# Swapping side chains on a minibinder for a FeoA protein

The surface our binder covers is mostly loops, bordered by strands and a pair of helical arginines, and it mixes hydrophobic side chains with charged ones. It belongs to a FeoA family protein from Nostocales.

Target sequence: MFTPFSFTGCSLELLKPGEKGIIISCKTQDESIRKKLISMGITTGNSIILEQQFPSLIVKFNNISMTIDRQTARAIYVRVVDG

Starting binder, a helical design of 94 residues: SEEEEEEELYMIYEQMEILILLKAKIRRAMASGEASEAEIEDLIEEYYDHMDRFEELLSEVEPPFPRSEFYQRLYDMLNSIDDEKIEELLEEDQ

Co-folded model of the target and the binder:
């Protein structure tokens, strides 16, 4: 698989179920969402797996599956990783 | 009324098609490496504007309406997009 020189990403919710992403940025102007991200330990460089999009958004982070609200998920930007 | 329900359904299906096309554009832009961060962010904003419109349209339909079935169908369609399908969608849009 070819990896582009630029590491441009999209929000986590735009992955497919089962895809892994590397967190590249968290983009929000909402302080409550920023505090949620900090409390979850969501930081750049960590991997996250999208497990489910509906009826609720479920991710696997640090080997723990957790439900995340869509507004918080919109703030998490990831680069897709094969494998 | 039947006429109002049909118009609402048409508008809902229209948003679903727009969302599918936008996701294909975003995935293509990410894979190509040619799009800037700003261009991809603009596409993502457009995607979420249409997602909000889709949700608004669904909220305006009177019960009993199968809202969860429309969400499920949308995500099924969005998740069916692979590299080959992306090329087909973007070529047809030209």
């Amino acid at each position: 698989m070819f990896t582009p020189f630029s590491f441009t990403g999209c929000s986590l919710e735009l992955l497919k179920p089962g895809e892994k992403g590397i967190i590249i940025s968290c983009k929000t102007q909402d302080e409550s969402i920023r505090k949620k991200l900090i409390s979850m330990g969501i930081t750049t460089g960590n991997s996250i797996i999208l497990e489910q999009q509906f009826p609720s958004l479920i991710v696997k982070f640090n080997n723990i599956s957790m439900t995340i609200d869509r507004q918080t998920a919109r703030a998490i930007y990831v680069r897709v990783v094969d494998g | 009324s039947e006429e109002e329900e049909e118009e609402e359904l048409y508008m809902i299906y229209e948003q679903m098609e727009i969302l599918i096309l936008l996701k294909a554009k975003i995935r293509r832009a990410m894979a190509s490496g040619e799009a800037s961060e700003a261009e991809i962010e603009d596409l993502i904003e457009e995607y979420y504007d249409h997602m909000d419109r889709f949700e608004e349209l669904l909220s305006e339909v009177e019960p009993p309406f199968p809202r969860s079935e429309f969400y499920q169908r949308l995500y099924d369609m969005l998740n069916s997009i692979d590299d080959e399908k992306i090329e087909e969608l973007l070529e047809e849009d030209q």

Every structure and outcome here comes from a prediction model, so real binding may differ. Each round makes swaps in the parent sequence, the best design so far, and is judged against it. Swapped positions are always the binder's.

## Round 1: I40L + I44L

In helix 2, I40 rests on target T8, and I44 on target C10 and Y77. Is I40L + I44L an upgrade?

Result: No, a predicted downgrade. L40 only grazes T8, and L44 trades C10 for target L14. Leucine is as hydrophobic as isoleucine but branches differently, so shape may be the problem.

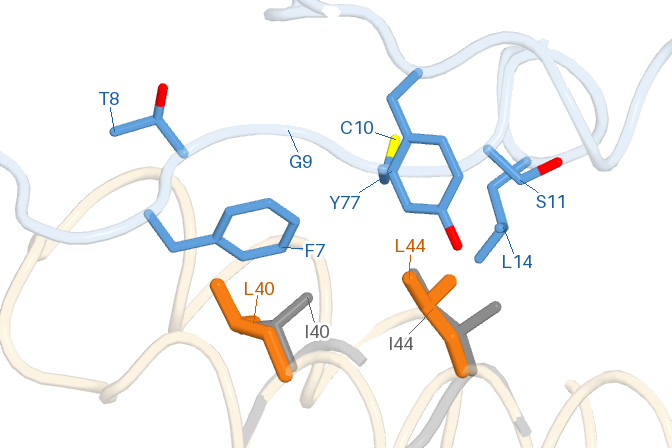
I40L and I44L near target T8, C10, L14 and Y77, with old side chains gray, new ones orange and target residues blue. Dashes in these pictures mark polar contacts in a single prediction; a bond that most other predictions lack is treated as absent in the text.

## Round 2: E17A + I40L

E17, in helix 1, has no lasting target contact, while I40 meets target T8. How does E17A + I40L compare with the parent?

Result: It is predicted to bind better and becomes the parent. L40 now covers target T8 and G9, and A17 stays clear. Neither swap is isolated, but round 1's loss now seems more likely to involve I44L.

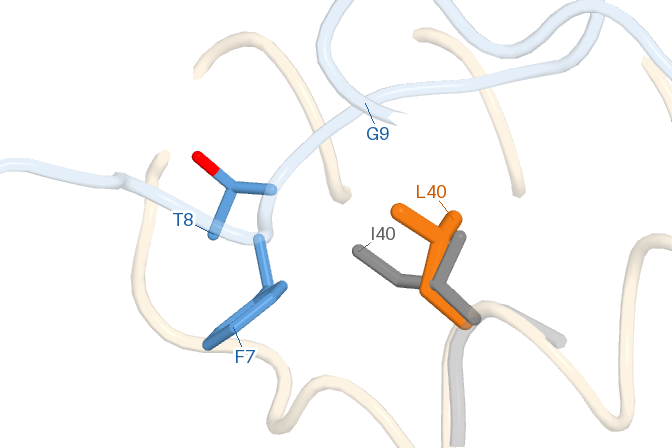
I40L beside target F7, T8 and G9.

## Round 3: I20V + K23F + M30L

In helix 1, I20 is off the interface, K23 lies against target L14, and M30 touches target C10 and V80. Does I20V + K23F + M30L reduce affinity?

Result: No, predicted affinity rises, and all three carry forward. F23 sits on L14, L30 covers target G9 and C10, and V20 makes no contact. Phenylalanine plausibly suits a leucine neighbour better than charged lysine does, though the swaps share the credit.

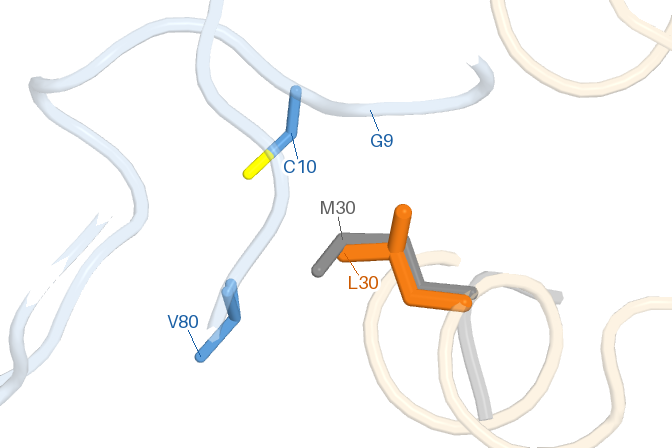
M30L with target G9, C10 and V80.

## Round 4: F23I + G33I

F23 leans on target L14, while loop residue G33 has no regular partner. Is F23I + G33I an upgrade?

Result: No, the model sees a sidegrade, so the parent stays. I23 still reaches L14 and I33 stays off the target, suggesting that position 23 needs no aromatic ring.

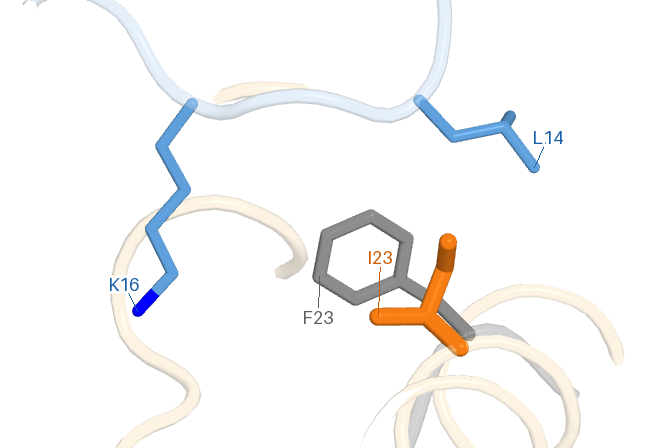
F23I near target L14 and K16.

## Round 5: F23M + Y75I

F23 contacts target L14. In helix 3, Y75 lies against target Q53 and F54 and hydrogen bonds to target R70. How does F23M + Y75I compare?

Result: Predicted binding is far worse. The model cannot place the binder confidently, leaving no contacts to explain the loss or divide the blame.

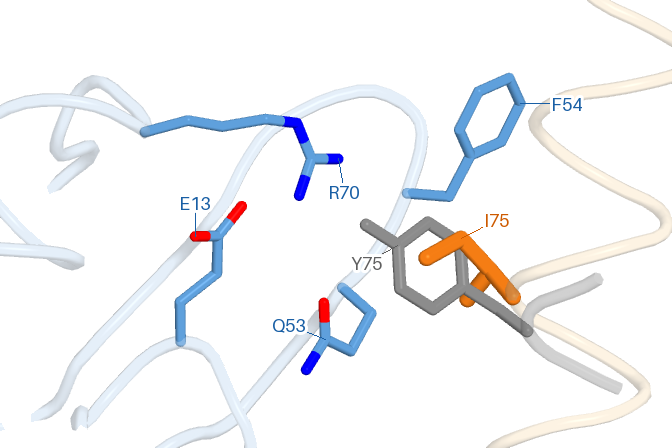
Y75I with target E13, Q53, F54 and R70.

## Round 6: Y47I + Y71E

Y47, in helix 2, covers target L14, and Y71, in helix 3, covers target F54. Does Y47I + Y71E reduce affinity?

Result: Yes, predicted affinity falls sharply, and no reliable pose emerges. Glutamate is probably a poor neighbour for phenylalanine, but losing the ring at 47 could also matter.

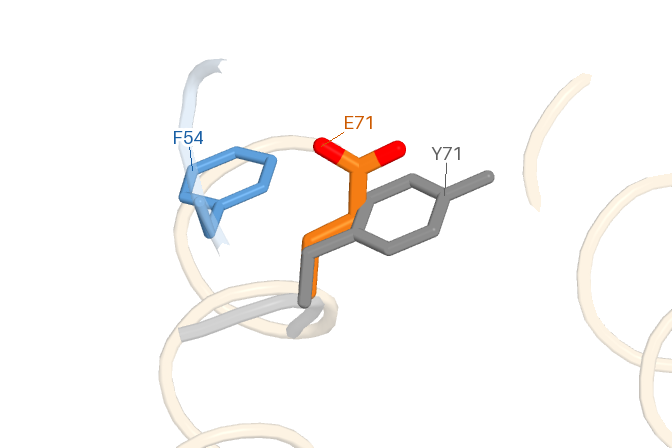
Y71E beside target F54, with the variant laid onto the parent's pose.

## Round 7: Y48E

Y48, in helix 2, hydrogen bonds to target S11 and E13 and rests against target R74. Is Y48E an upgrade?

Result: Yes, a predicted upgrade, and the new parent. E48 stays against R74 and adds a backbone hydrogen bond to it, while binder M51 and E55 engage target R70. A negative charge near these arginines may outweigh both the lost tyrosine bonds and the repulsion from E13.

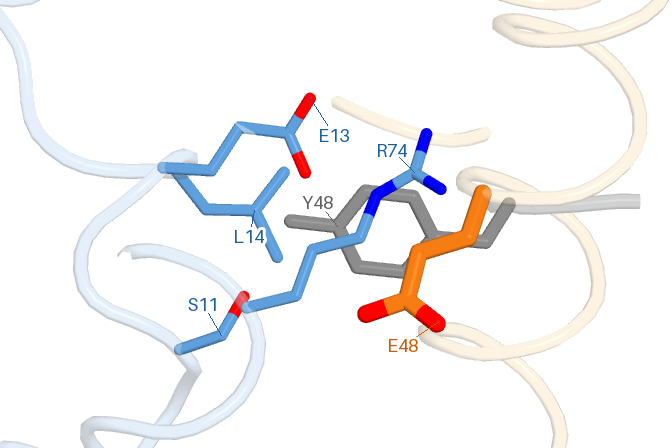
Y48E among target S11, E13, L14 and R74.

## Round 8: D52Y + N79Y

D52, in helix 2, forms a salt bridge with target R74, and N79, in helix 3, hydrogen bonds to target Q53. How does D52Y + N79Y compare?

Result: It is expected to bind far worse. Y52 lies on R74, and Y79 on target K16, P17 and Q53, but both polar links vanish, as does binder E48's backbone bond. Bulk seems a poor substitute for them.

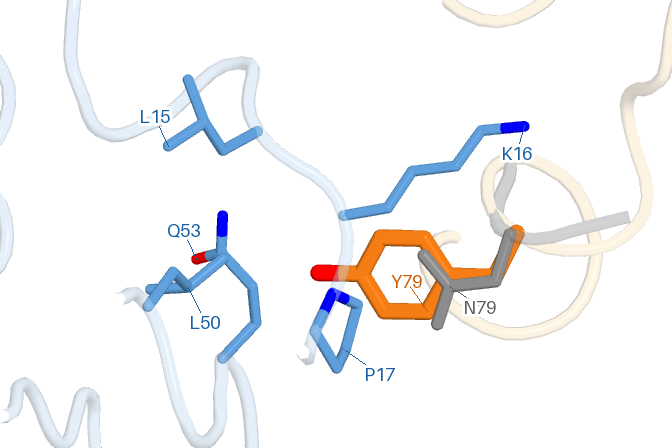
N79Y near target K16, P17 and Q53.

## Round 9: D52S + Y75S

D52 pairs with target R74, and Y75 rests on target Q53 and F54. Does D52S + Y75S reduce affinity?

Result: Yes, modelled affinity decreases. S52 hydrogen bonds to R74 but offers no charge, and S75 hardly reaches either partner. Either change could contribute.

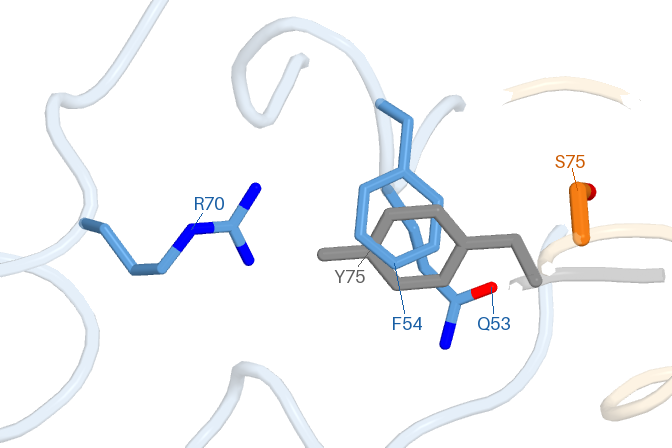
Y75S with target Q53, F54 and R70.

## Round 10: E48P

E48 sits near target E13 and against target R74, which its backbone hydrogen bonds to. Is E48P an upgrade?

Result: No, a computed downgrade. P48 still touches R74, but the hydrogen bond goes. Proline also removes the charge and may distort helix 2.

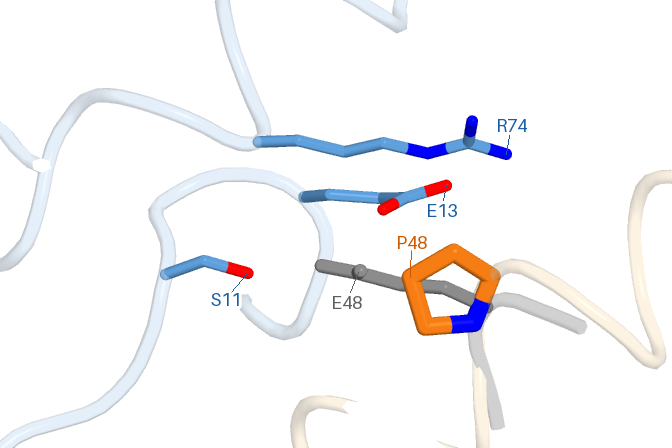
E48P near target S11, E13 and R74.

## Round 11: E48H + Y75A + I81L

E48 meets target R74, Y75 meets target Q53 and F54, and the backbone of loop residue I81 hydrogen bonds to target K16. How does E48H + Y75A + I81L compare?

Result: Predicted binding is comparable, so the parent stays. H48 keeps the R74 contacts and hydrogen bonds to target S11 and E13, A75 touches F54, and L81 keeps the backbone bond. Y75 is evidently replaceable here, although the other swaps may be compensating.

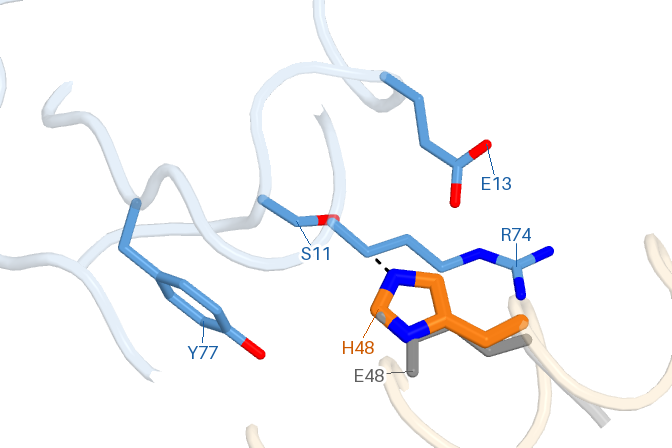
E48H with target S11, E13, R74 and Y77.

## Round 12: M51Y + I81L

M51, in helix 2, lies against target R70, and I81's backbone bonds to target K16. Does M51Y + I81L reduce affinity?

Result: No, predicted affinity increases, and both swaps join the parent. Y51 adds a hydrogen bond to R70 while still lying against it, though binder E55 loses its salt bridge there. L81 keeps the same backbone bond, making tyrosine the likelier cause, although it is never tested alone.

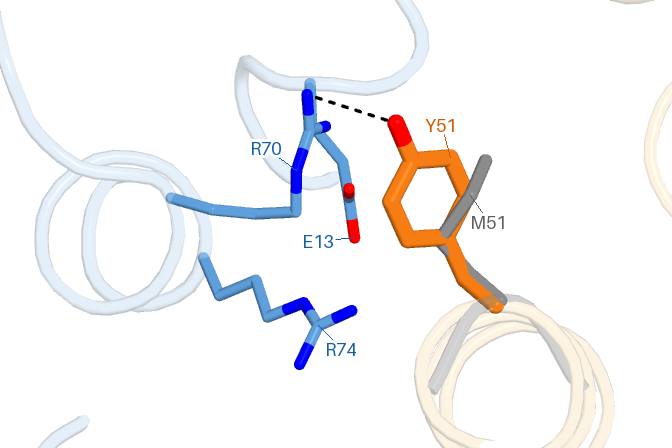
M51Y beside target E13, R70 and R74.

## Round 13: D49S

D49, in helix 2, makes no consistent target contact. Is D49S an upgrade?

Result: No, a predicted sidegrade, and it is not kept. S49 also stays clear. Binder E48 loses its backbone bond to target R74, so that bond alone may count for little.

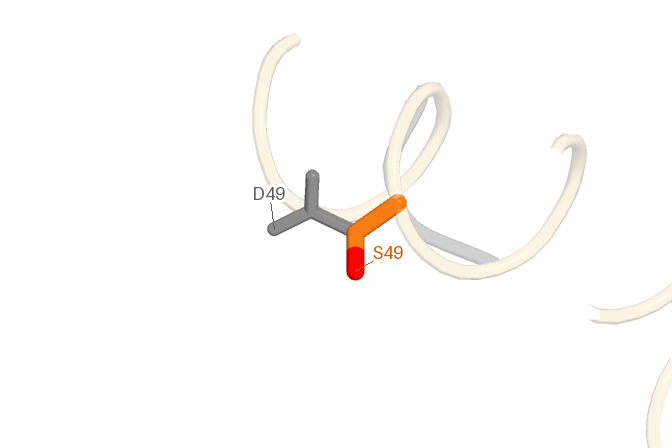
D49S, with no target residue close enough to draw.

## Round 14: E7A

E7, in helix 1, is off the interface. How does E7A compare?

Result: It is expected to bind comparably, leaving the parent unchanged. A7 makes no contact either, which probably explains the indifference.

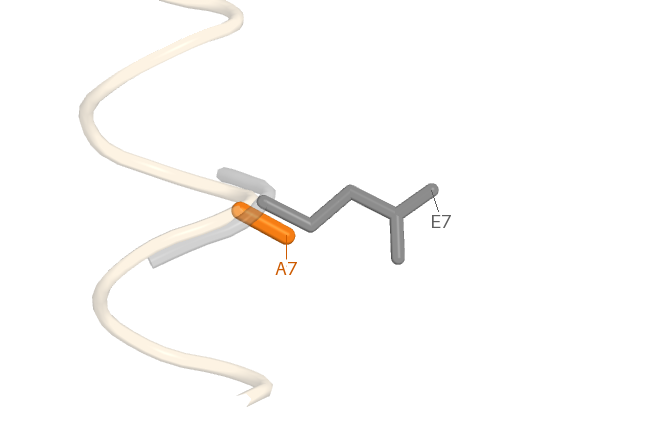
E7A, with no target residue near enough to show.

## Round 15: L30V + Y71A

L30 covers target G9 and C10, and Y71 covers target F54. Does L30V + Y71A reduce affinity?

Result: Yes, predicted affinity drops steeply, and the binder's placement becomes uncertain. Shrinking both side chains may weaken hydrophobic contact at separate parts of the site.

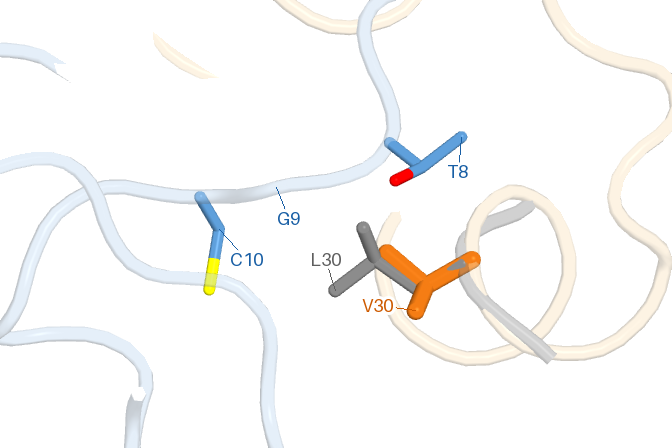
L30V near target T8, G9 and C10, with the variant laid onto the parent's pose.

## Round 16: L30V + D52G

L30 sits on target G9 and C10, while D52 pairs with target R74. Is L30V + D52G an upgrade?

Result: No, a large predicted downgrade. V30 only brushes the target loop, and G52 lets go of R74. Valine looks too short, and glycine both removes the charge and may loosen the helix.

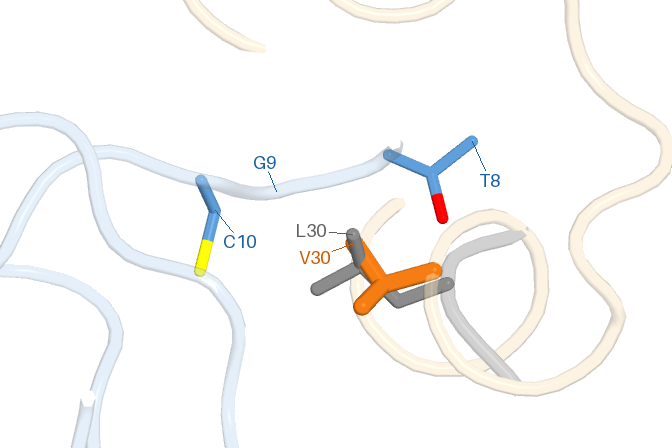
L30V beside target T8, G9 and C10.

## Round 17: E60Q + P63S

Neither E60, in helix 2, nor P63, in the following loop, holds a target contact. How does E60Q + P63S compare?

Result: Modelled binding is about the same, and the parent stays. Both replacements also remain off the interface.

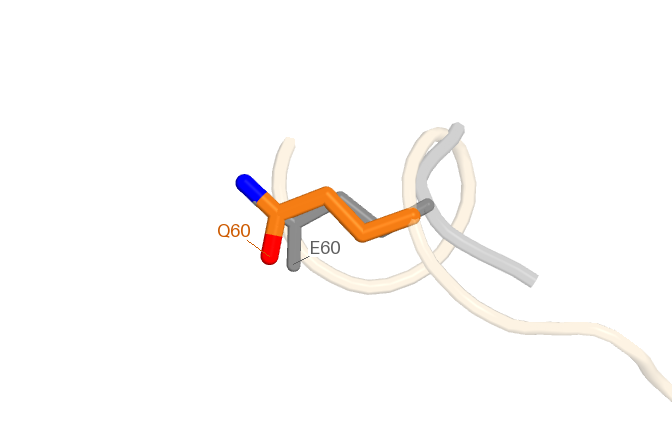
E60Q, with no target residue within drawing range.

## Round 18: R27K + E41D

R27, in helix 1, hydrogen bonds to the backbone of target L14 and forms a salt bridge with target E19. E41, in helix 2, pairs with target K27. Does R27K + E41D reduce affinity?

Result: Yes, predicted affinity falls greatly, with no trustworthy pose. Both charges are preserved, so geometry may be responsible: lysine lacks arginine's broad hydrogen-bonding tip, and aspartate is shorter than glutamate.

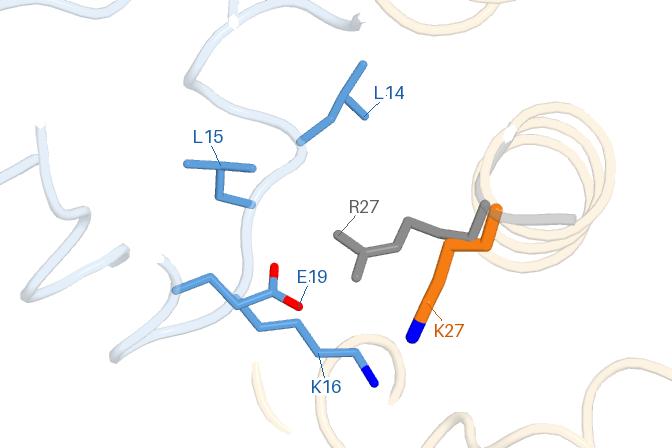
R27K near target L14, K16 and E19, with the variant laid onto the parent's pose.

## Round 19: Y47H + N79D

Y47 rests on target L14, and N79 hydrogen bonds to target Q53. Is Y47H + N79D an upgrade?

Result: No, the model predicts a large downgrade and settles on no dependable pose. Histidine is more polar than tyrosine, and aspartate cannot donate hydrogen bonds as asparagine does. Either might matter.

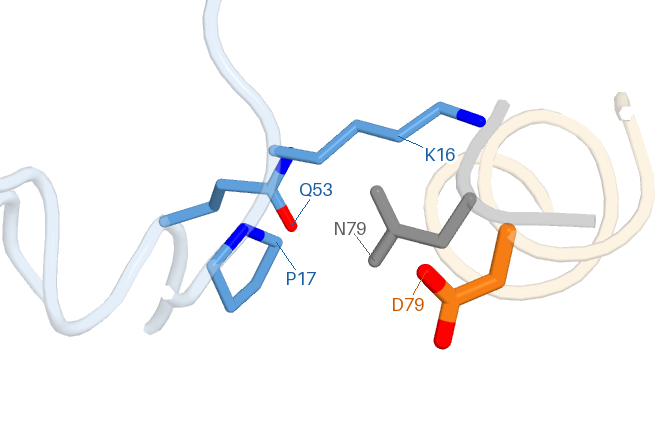
N79D near target K16, P17 and Q53, with the variant laid onto the parent's pose.

## The final design

The best design comes from round 12 and carries E17A + I20V + K23F + M30L + I40L + Y48E + M51Y + I81L. It is predicted to bind far better than the start, with a confidently modelled interface.

Final sequence: SEEEEEEELYMIYEQMAILVLLFAKIRRALASGEASEAELEDLIEEYEDHYDRFEELLSEVEPPFPRSEFYQRLYDMLNSLDDEKIEELLEEDQ

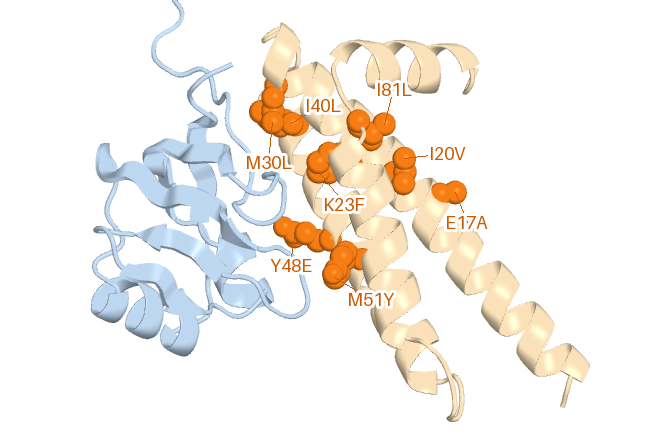
The final complex, with the target pale blue, the binder pale orange and side chains that differ from the start as orange spheres.

## What this target wants

The predictions favor hydrophobic cover on the target's loops. Binder F23, I26, I44 and Y47 surround target L14, and isoleucine also appears to serve at 23. Binder L30 reaches target G9 and C10, while binder Y71 covers target F54. Neighbouring position 75 seems more flexible, accepting alanine in one combination.

Around those patches, the model favors matched polar partners. Binder E48 and D52 face target R74, and binder Y51 both lies against and hydrogen bonds to target R70. Binder R27 pairs with target E19, binder E37 and E41 with target K27, and binder N79 with target Q53.

The predictions argue against proline at 48, valine at 30, losing the acid at 52, and replacing Y47, Y71 or N79. Even swaps that preserve charge at 27 and 41 fare badly together. Apart from the proline, these warnings come from combined swaps, so individual blame remains uncertain. Changes confined to positions off the interface make little predicted difference.